# Mutating a nanobody against a bacterial toxin

A phenylalanine on one strand of the target, a bacterial toxin, lay against a phenylalanine of the starting nanobody, with hydrophobic and charged side chains nearby. All structures and binding effects here are computed rather than measured, and they may be mistaken.

Target: MKDIRWNTEKNQKLIDERGISFENIVDYLERGEILEVFDHPNQDKYKAQKVFSIQITDYVYLVPFVETESEIFLKTIIPSRQATKKHRGGK

Starting nanobody: DVQLVESGGGLVQPGGSLRLSCAASESIAGISLLAWYRQGPGEQRELVAVIFKSGLALYADSVKGRFTISRDNAKNMVYLLMSNLRPEDTAVYYCNRSANAPWGQGTQVTVSS

A model of the two together, with the target as the first chain:
């Protein structure tokens, strides 16, 4: 928890618009609800950026982040229909 | 790019322990996170544990309290210490930097009486 940071104004916007917060994400990470971690598909533009794939209830969220020597900085929270279908279907 | 080679798997009885190793071909000190995944028979590959550059570790619920991930930057090694093993932990275990990077051969862990 102490190692994970985010922009406070962005967090409030996510709460207001989507009803989900970075505090929720941390809670799910600590519960072990992480499905996978992958490199951002556009490494040319978002070098060193990675993405958490996290299941929250029936939906999968993508959480882009960057890492420093001492902390993990969460960028945003994106609901993903494609990732949700992939996890739910499996086949 | 960095080559990651898994080893340390084997046959073990329920309740036993194993330590898996992941050897990197070059320094891991500059690599952000590293992770262990596993794939059981007929199953999709699943994330088991993640260790960040900072030393923070996260675990899948199914292994929490039983598995410990660690990294040794000086030796270019990542480890997974597995304790209190169960038959459902039977899988090929993979070490990787991300799900969309190339996968190694993995190391087989079989938990059977």
């Amino acid at each position: 928890m102490k190692d994970i940071r985010w922009n406070t104004e962005k967090n409030q916007k996510l709460i207001d618009e989507r009803g989900i917060s970075f505090e929720n994400i941390v809670d799910y990470l600590e519960r072990g609800e992480i499905l996978e971690v992958f490199d951002h598909p556009n490494q040319d533009k978002y070098k060193a950026q990675k993405v958490f794939s996290i299941q929250i209830t029936d939906y999968v969220y993508l959480v882009p982040f960057v890492e420093t020597e001492s902390e993990i900085f969460l960028k945003t929270i994106i609901p993903s229909r494609q990732a949700t279908k992939k996890h739910r279907g499996g086949k | 790019d960095v080559q990651l080679v898994e080893s340390g798997g084997g046959l073990v009885q329920p309740g036993g322990s194993l330590r898996l190793s992941c050897a990197a071909s070059e320094s891991i000190a500059g690599i952000s996170l590293l992770a262990w995944y596993r794939q059981g028979p007929g199953e999709q590959r699943e994330l088991v544990a993640v260790i960040f550059k900072s030393g923070l570790a996260l675990y899948a619920d199914s292994v929490k309290g039983r598995f410990t991930i660690s990294r040794d930057n000086a030796k270019n090694m990542v480890y997974l210490l597995m304790s209190n093993l169960r038959p459902e932990d039977t899988a090929v275990y993979y070490c990787n930097r991300s799900a969309n990077a190339p996968w190694g051969q993995g190391t087989q862990v079989t938990v059977s009486s």

Numbering runs sequentially along each chain, without an antibody scheme. Mutated residues always belong to the binder, and each variant was made from, and compared with, the best design so far.

## S32K+L33Q+L58I

In CDR1, S32 packed on target E67, while L33 touched target V37, K50 and F65 and hydrogen-bonded to E67 through its backbone. In CDR2, L58 touched target L29. The verdict was strongly destabilizing for predicted binding. No reliable pose emerged, though polar glutamine may have suited V37 and F65 poorly.

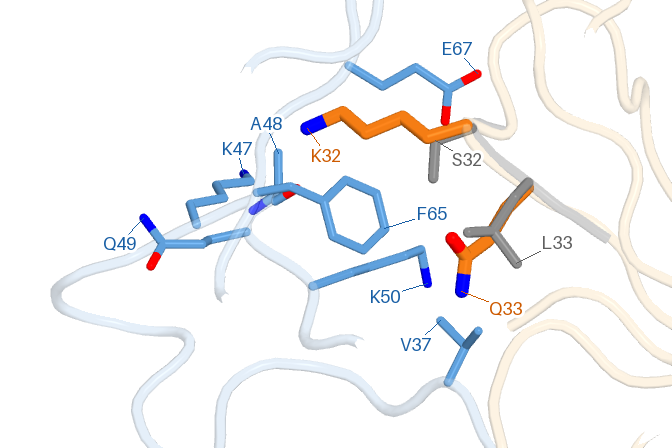
L33Q and S32K on the earlier pose near target V37, K50, F65 and E67, with old side chains gray, new ones orange and target residues blue. Only one of the repeated predictions is pictured each time, with dashes for its possible hydrogen bonds; the discussion ignores those that don't recur across predictions.

## L56G+N100L

L56 in CDR2 rested on target I4. N100 in CDR3 touched target F38 and D39, hydrogen-bonding to the latter's backbone. This variant lost heavily on predicted affinity. It could not be placed confidently; glycine removes a hydrophobic side chain and leucine a polar amide, so either might have been responsible.

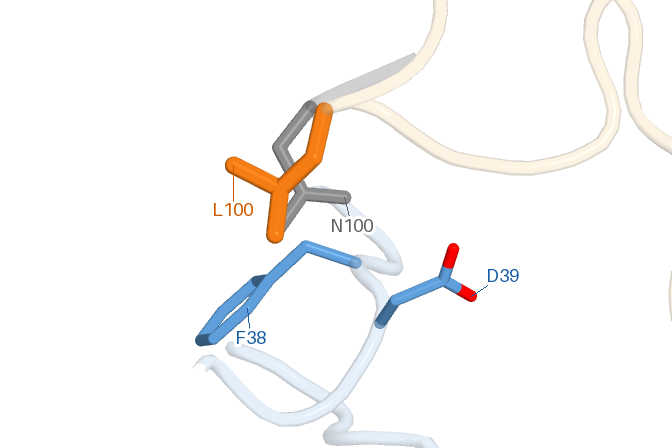
N100L on the earlier pose beside target F38 and D39.

## K53S

K53 in CDR2 packed on target E67 and E69, with a backbone hydrogen bond to E67. The prediction for K53S was likely no change in binding, and lysine stayed. The pose shifted: serine bonded to target K50, binder L58 reached target D3, and the two chains' F52 rings parted. Gains and losses apparently balanced.

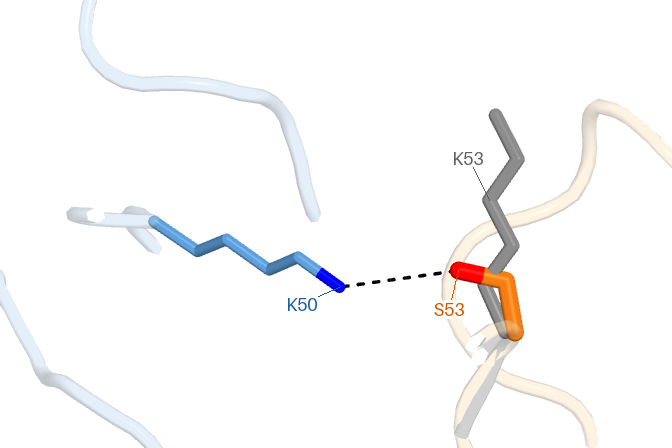
K53S near target K50, with the old binder laid onto the new pose.

## L33M+R97E

L33 lay against target V37, K50 and F65, and the backbone of R97 in CDR3 bonded to target K50. The pair was computed to destabilize binding. Methionine lost target F65 and the backbone bond to E67, while glutamate kept the K50 bond. Reversing the charge near target D39 may have hurt, but neither mutation was tested alone.

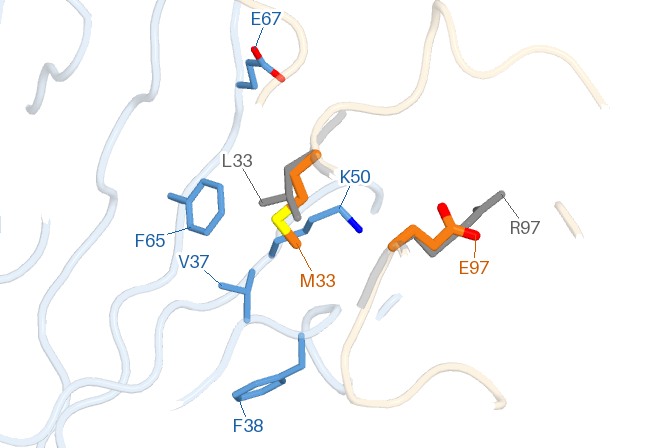
L33M and R97E with target V37, F38, K50, F65 and E67.

## S32Y+L56R

S32 touched target E67, and L56 touched target I4. Against the best design so far, modelled affinity fell sharply. No dependable pose was found. Tyrosine might have crowded CDR1, or charged arginine might have been a poor partner for isoleucine.

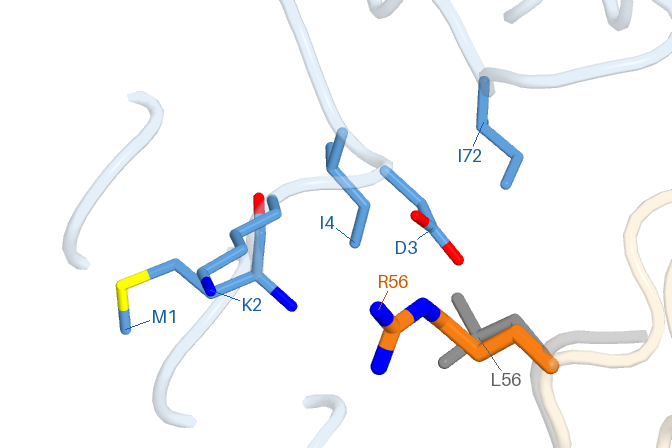
L56R on the earlier pose near target M1, D3, I4 and I72.

## S54M+Y59L+A99S

In CDR2, S54 touched target S70 and Y59 grazed target G32. In CDR3, A99 packed on target E36 and paired backbones with V37. Better binding was predicted, and all three mutations were carried forward.

Methionine spread across target D3, E67 and S70, its backbone bonding to E67. Serine added hydrogen bonds to target E36 and the V37 backbone, while leucine only brushed target R31 and G32. Longer reach at 54 and a hydroxyl at 99 plausibly helped, though their shares were not separated.

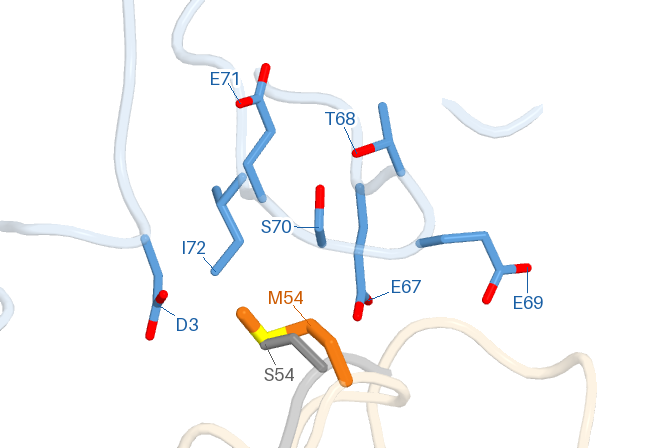
S54M beside target D3 and the stretch from E67 to I72.

## L34I

L34 in CDR1 had no steady contact with the target. The mutation was predicted to stabilize binding and was kept. Isoleucine made no steady contact either, although binder Q44 now packed on target G90. The contacts offer little explanation, so the effect may have been indirect.

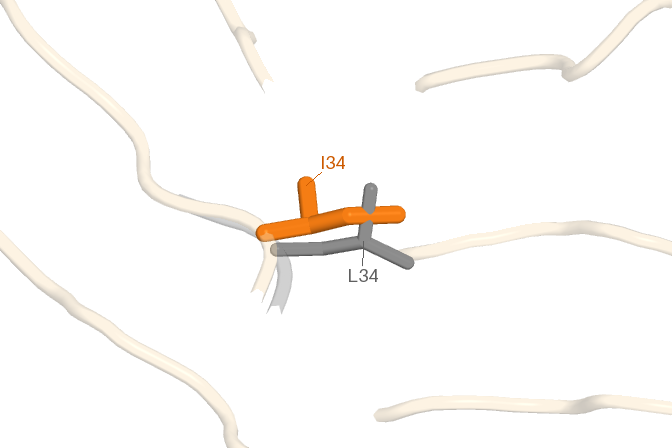
L34I, with no target residue close enough to draw.

## M54S+L59Y+N100D

M54 touched target E67 and S70, L59 skimmed target R31 and G32, and N100 lay on target F38 and bonded to the D39 backbone. The variant lost by a wide margin on predicted affinity.

Serine retained only target S70, tyrosine paired backbones with target G32, and aspartate kept asparagine's contacts. Binder Y37 lost target E36 and V37. Reduced packing at 54 and a negative charge beside target D39 were both possible causes.

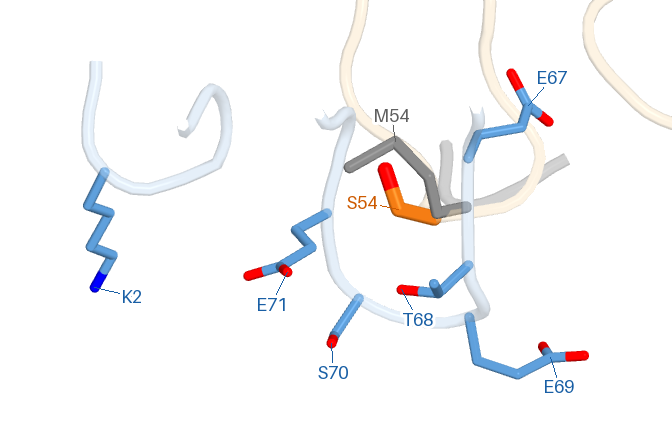
M54S near target E67, E69, S70 and E71.

## R97L+S98T+N100Q

R97 by now formed a salt bridge with target D39, alongside its backbone bond to K50. S98 and N100 both touched target F38 and bonded to the D39 backbone. Much worse binding was expected.

Leucine made no steady contact, threonine kept only target F38, and glutamine preserved asparagine's interactions. Losing the salt bridge and a hydrogen bond at target D39 probably contributed.

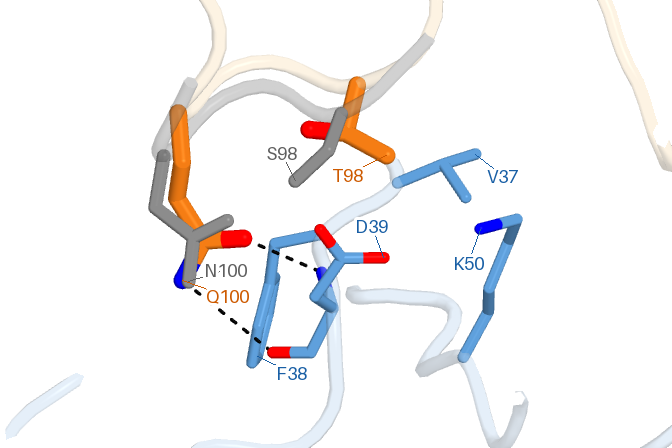
S98T and N100Q with target V37, F38, D39 and K50.

## L33P+A57I

L33 packed on target V37, K50 and F65, whereas A57 in CDR2 had no steady target contact. The computed verdict was stabilizing, and both mutations joined the best design so far.

Proline kept target V37 and K50 but not F65, and isoleucine stayed off the target. Binder M54 gained target E71 and I72, and binder L56 regained target I4. Proline restricts the backbone and isoleucine favors extended conformations, so either may have helped position the loops.

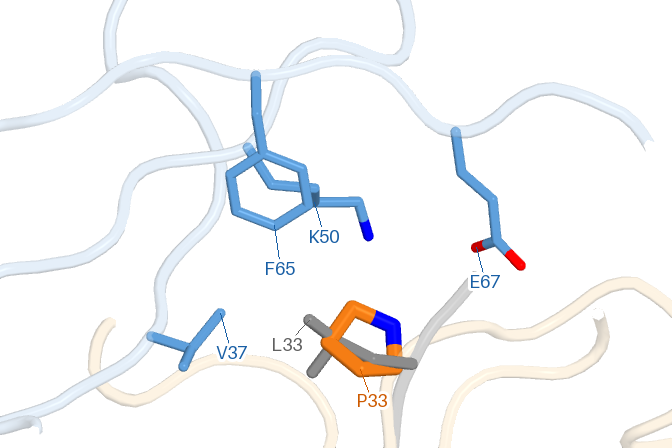
L33P with target V37, K50, F65 and E67.

## M54Y+L58Y

M54 spanned target D3, E67, S70, E71 and I72, and L58 nestled against target L29, I34 and F52. The variant fell far behind on predicted affinity. Y54 touched only target E69 and S70, and Y58 only target I34. Rigid rings presumably could not follow the surface as the aliphatic chains had.

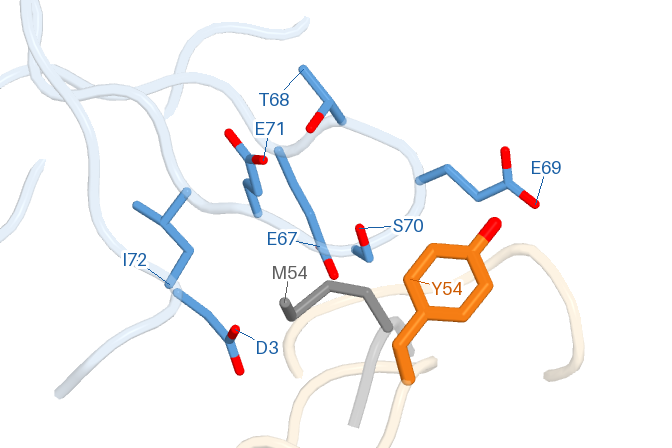
M54Y beside target D3 and residues E67 to I72.

## S32D+L56F+L58W

S32 hydrogen-bonded to target E67 and, through its backbone, to K50. L56 touched target M1 and I4, and L58 touched target L29, I34 and F52. The prediction was much weaker binding.

Aspartate put a like charge beside target E67, phenylalanine moved to target I72, and tryptophan lay along target L29 and G32 to I34, leaving F52. Repulsion and excess bulk could both have contributed.

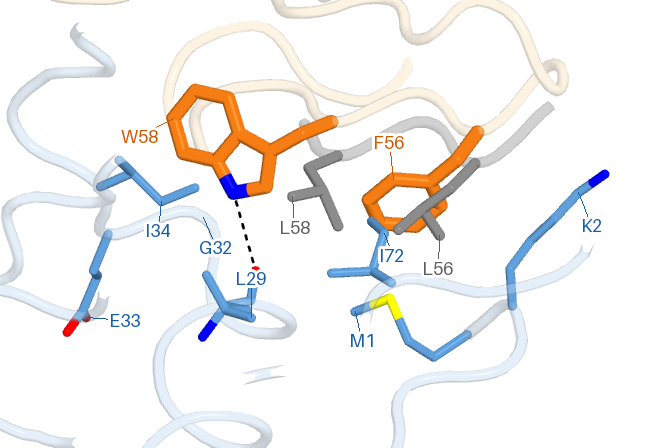
L58W and L56F near target M1, L29, G32, E33, I34 and I72.

## F52W

Binder F52 in CDR2 sat among target F52, F65, E67 and I72. Tryptophan proved strongly destabilizing in the model. It touched the same residues, but binder K53 and M54 lost their backbone bonds to target E67, and binder L58 lost target I34. The larger ring probably displaced the surrounding loop.

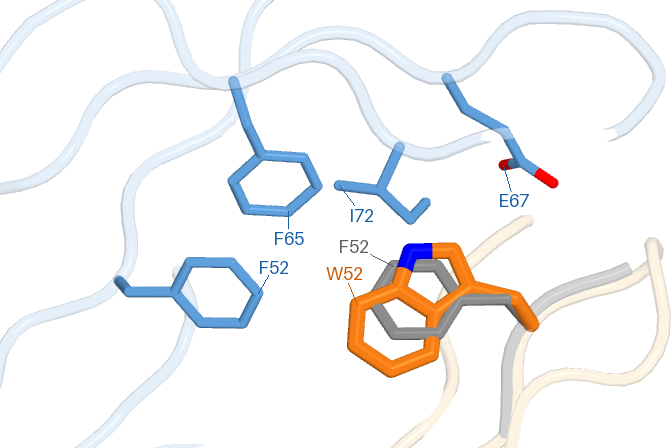
F52W among target F52, F65, E67 and I72.

## L58F

L58 packed on target L29, I34 and F52. This variant lost on predicted affinity. Phenylalanine kept those partners, yet the backbone bonds from binder K53 and M54 to target E67 again disappeared. Extra bulk seemed to exact its cost elsewhere in CDR2.

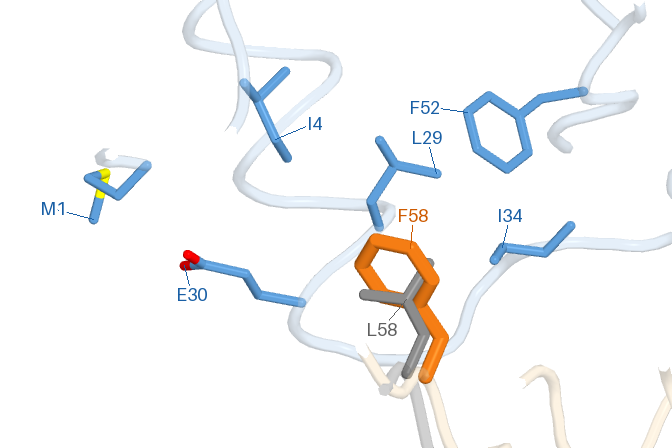
L58F near target L29, I34 and F52.

## F52Y+R97Y

Binder F52 touched target F52, F65, E67 and I72, and R97 formed the salt bridge with target D39. Far poorer binding was predicted. Y52 kept the same partners, while Y97 lost the bridge and scarcely reached target K50. That loss, a hydroxyl in a largely hydrophobic patch, or both might explain the result.

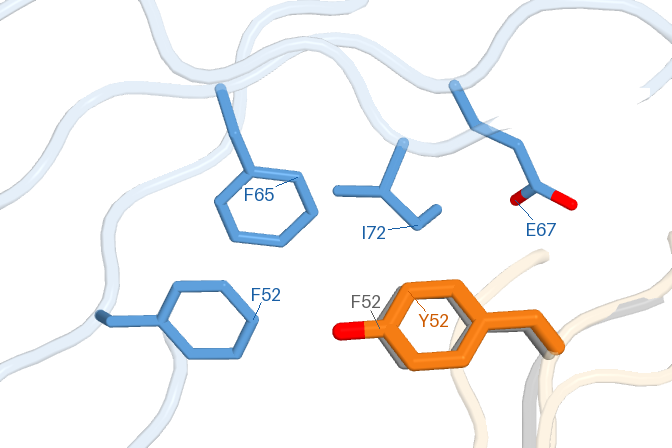
F52Y among target F52, F65, E67 and I72.

## S32E+P33K+L56F

S32 bonded to target K50 and E67, P33 touched target V37 and K50, and L56 touched target M1 and I4. The combination was computed to be heavily destabilizing.

The nanobody adopted a different pose. Glutamate approached like-charged target E36, lysine bonded to the target backbone at G32 and I34, and phenylalanine settled on target V37, F52, F65 and E67. Long charged side chains in CDR1 may not have fitted the original arrangement.

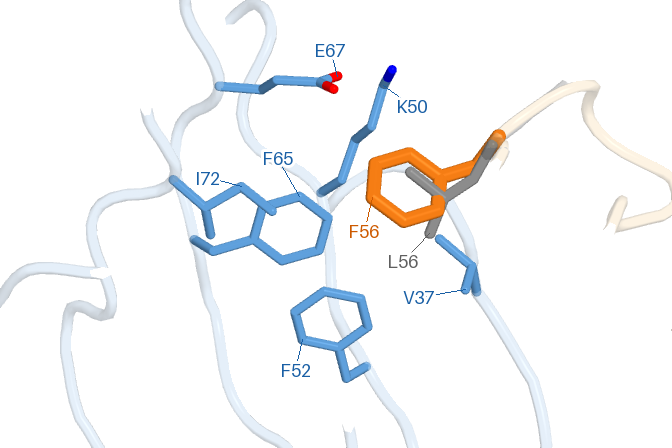
L56F near target V37, F52, F65 and E67, with the old binder laid onto the new pose.

## L59Y

L59 made a backbone-to-backbone hydrogen bond with target G32. Restoring the starting tyrosine lowered predicted affinity. Y59 lost the bond and only grazed target R31 and G32. Since tyrosine had made that bond in M54S+L59Y+N100D, leucine's advantage probably depended on its surroundings.

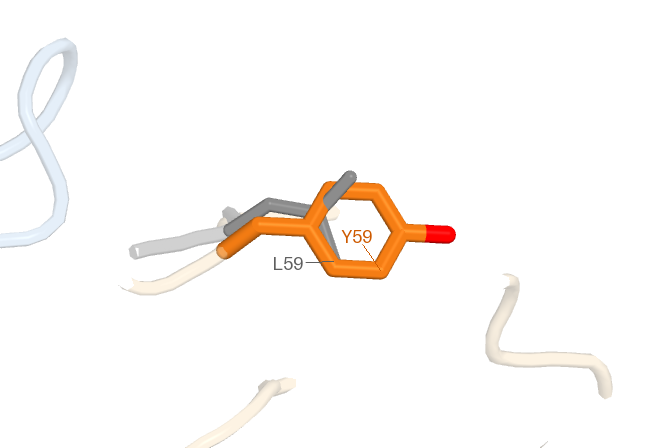
L59Y, with no target residue near enough to draw.

## F52P

Binder F52 lay against target F52, F65, E67 and I72. Much worse binding was expected with proline. No trustworthy pose emerged, plausibly because proline removed the aromatic packing and constrained the backbone.

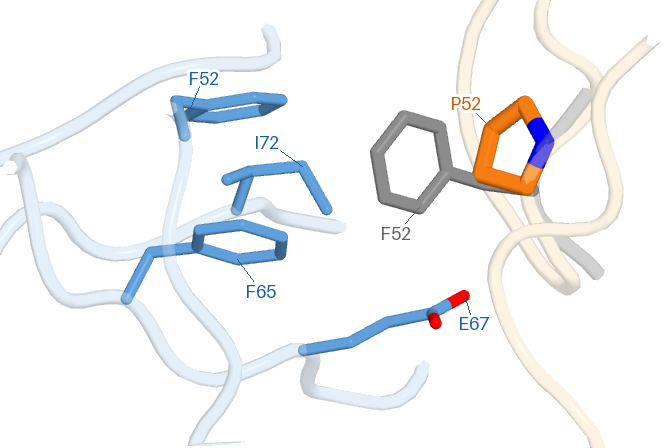
F52P on the earlier pose among target F52, F65, E67 and I72.

## The resulting design

The best design overall carried L33P+L34I+S54M+A57I+Y59L+A99S. It was predicted to bind far better than the start, with a confidently modelled interface.

Final nanobody: DVQLVESGGGLVQPGGSLRLSCAASESIAGISPIAWYRQGPGEQRELVAVIFKMGLILLADSVKGRFTISRDNAKNMVYLLMSNLRPEDTAVYYCNRSSNAPWGQGTQVTVSS

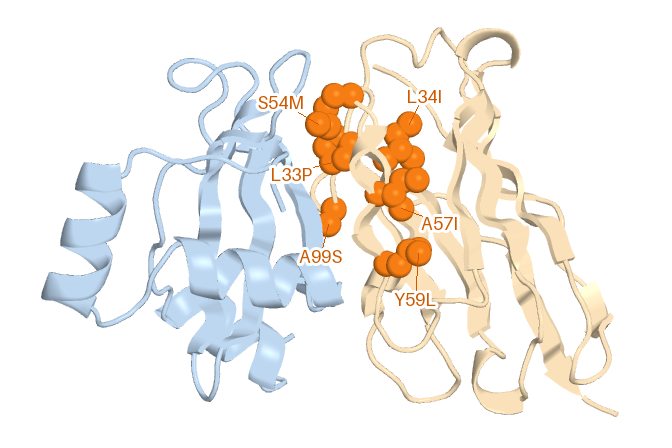
The final complex, with the target pale blue, the binder pale orange and side chains that differ from the start as orange spheres.

## What this target wants from a binder

The predictions favored a closely fitted hydrophobic CDR2: phenylalanine at binder position 52 against target F52, F65 and I72, and leucine at 58 against target L29, I34 and F52. Methionine at 54 and leucine at 56 extended that packing, and leucine was preferred at 59.

Around this core, the favored design placed serine at 32 beside target E67, proline at 33 on target V37, and isoleucines at 34 and 57, away from direct contact. CDR3 followed target E36 to D39, with arginine at 97 for the salt bridge and small polar residues at 98 to 100 for hydrogen bonds. Many of these preferences came from combined mutations and remain tentative.

The predictions argued against larger rings or proline at 52 and aromatics at 58, and less directly against acids near target D39 or E67. A bulkier residue could keep all its own partners and still cost the backbone hydrogen bonds of its neighbors.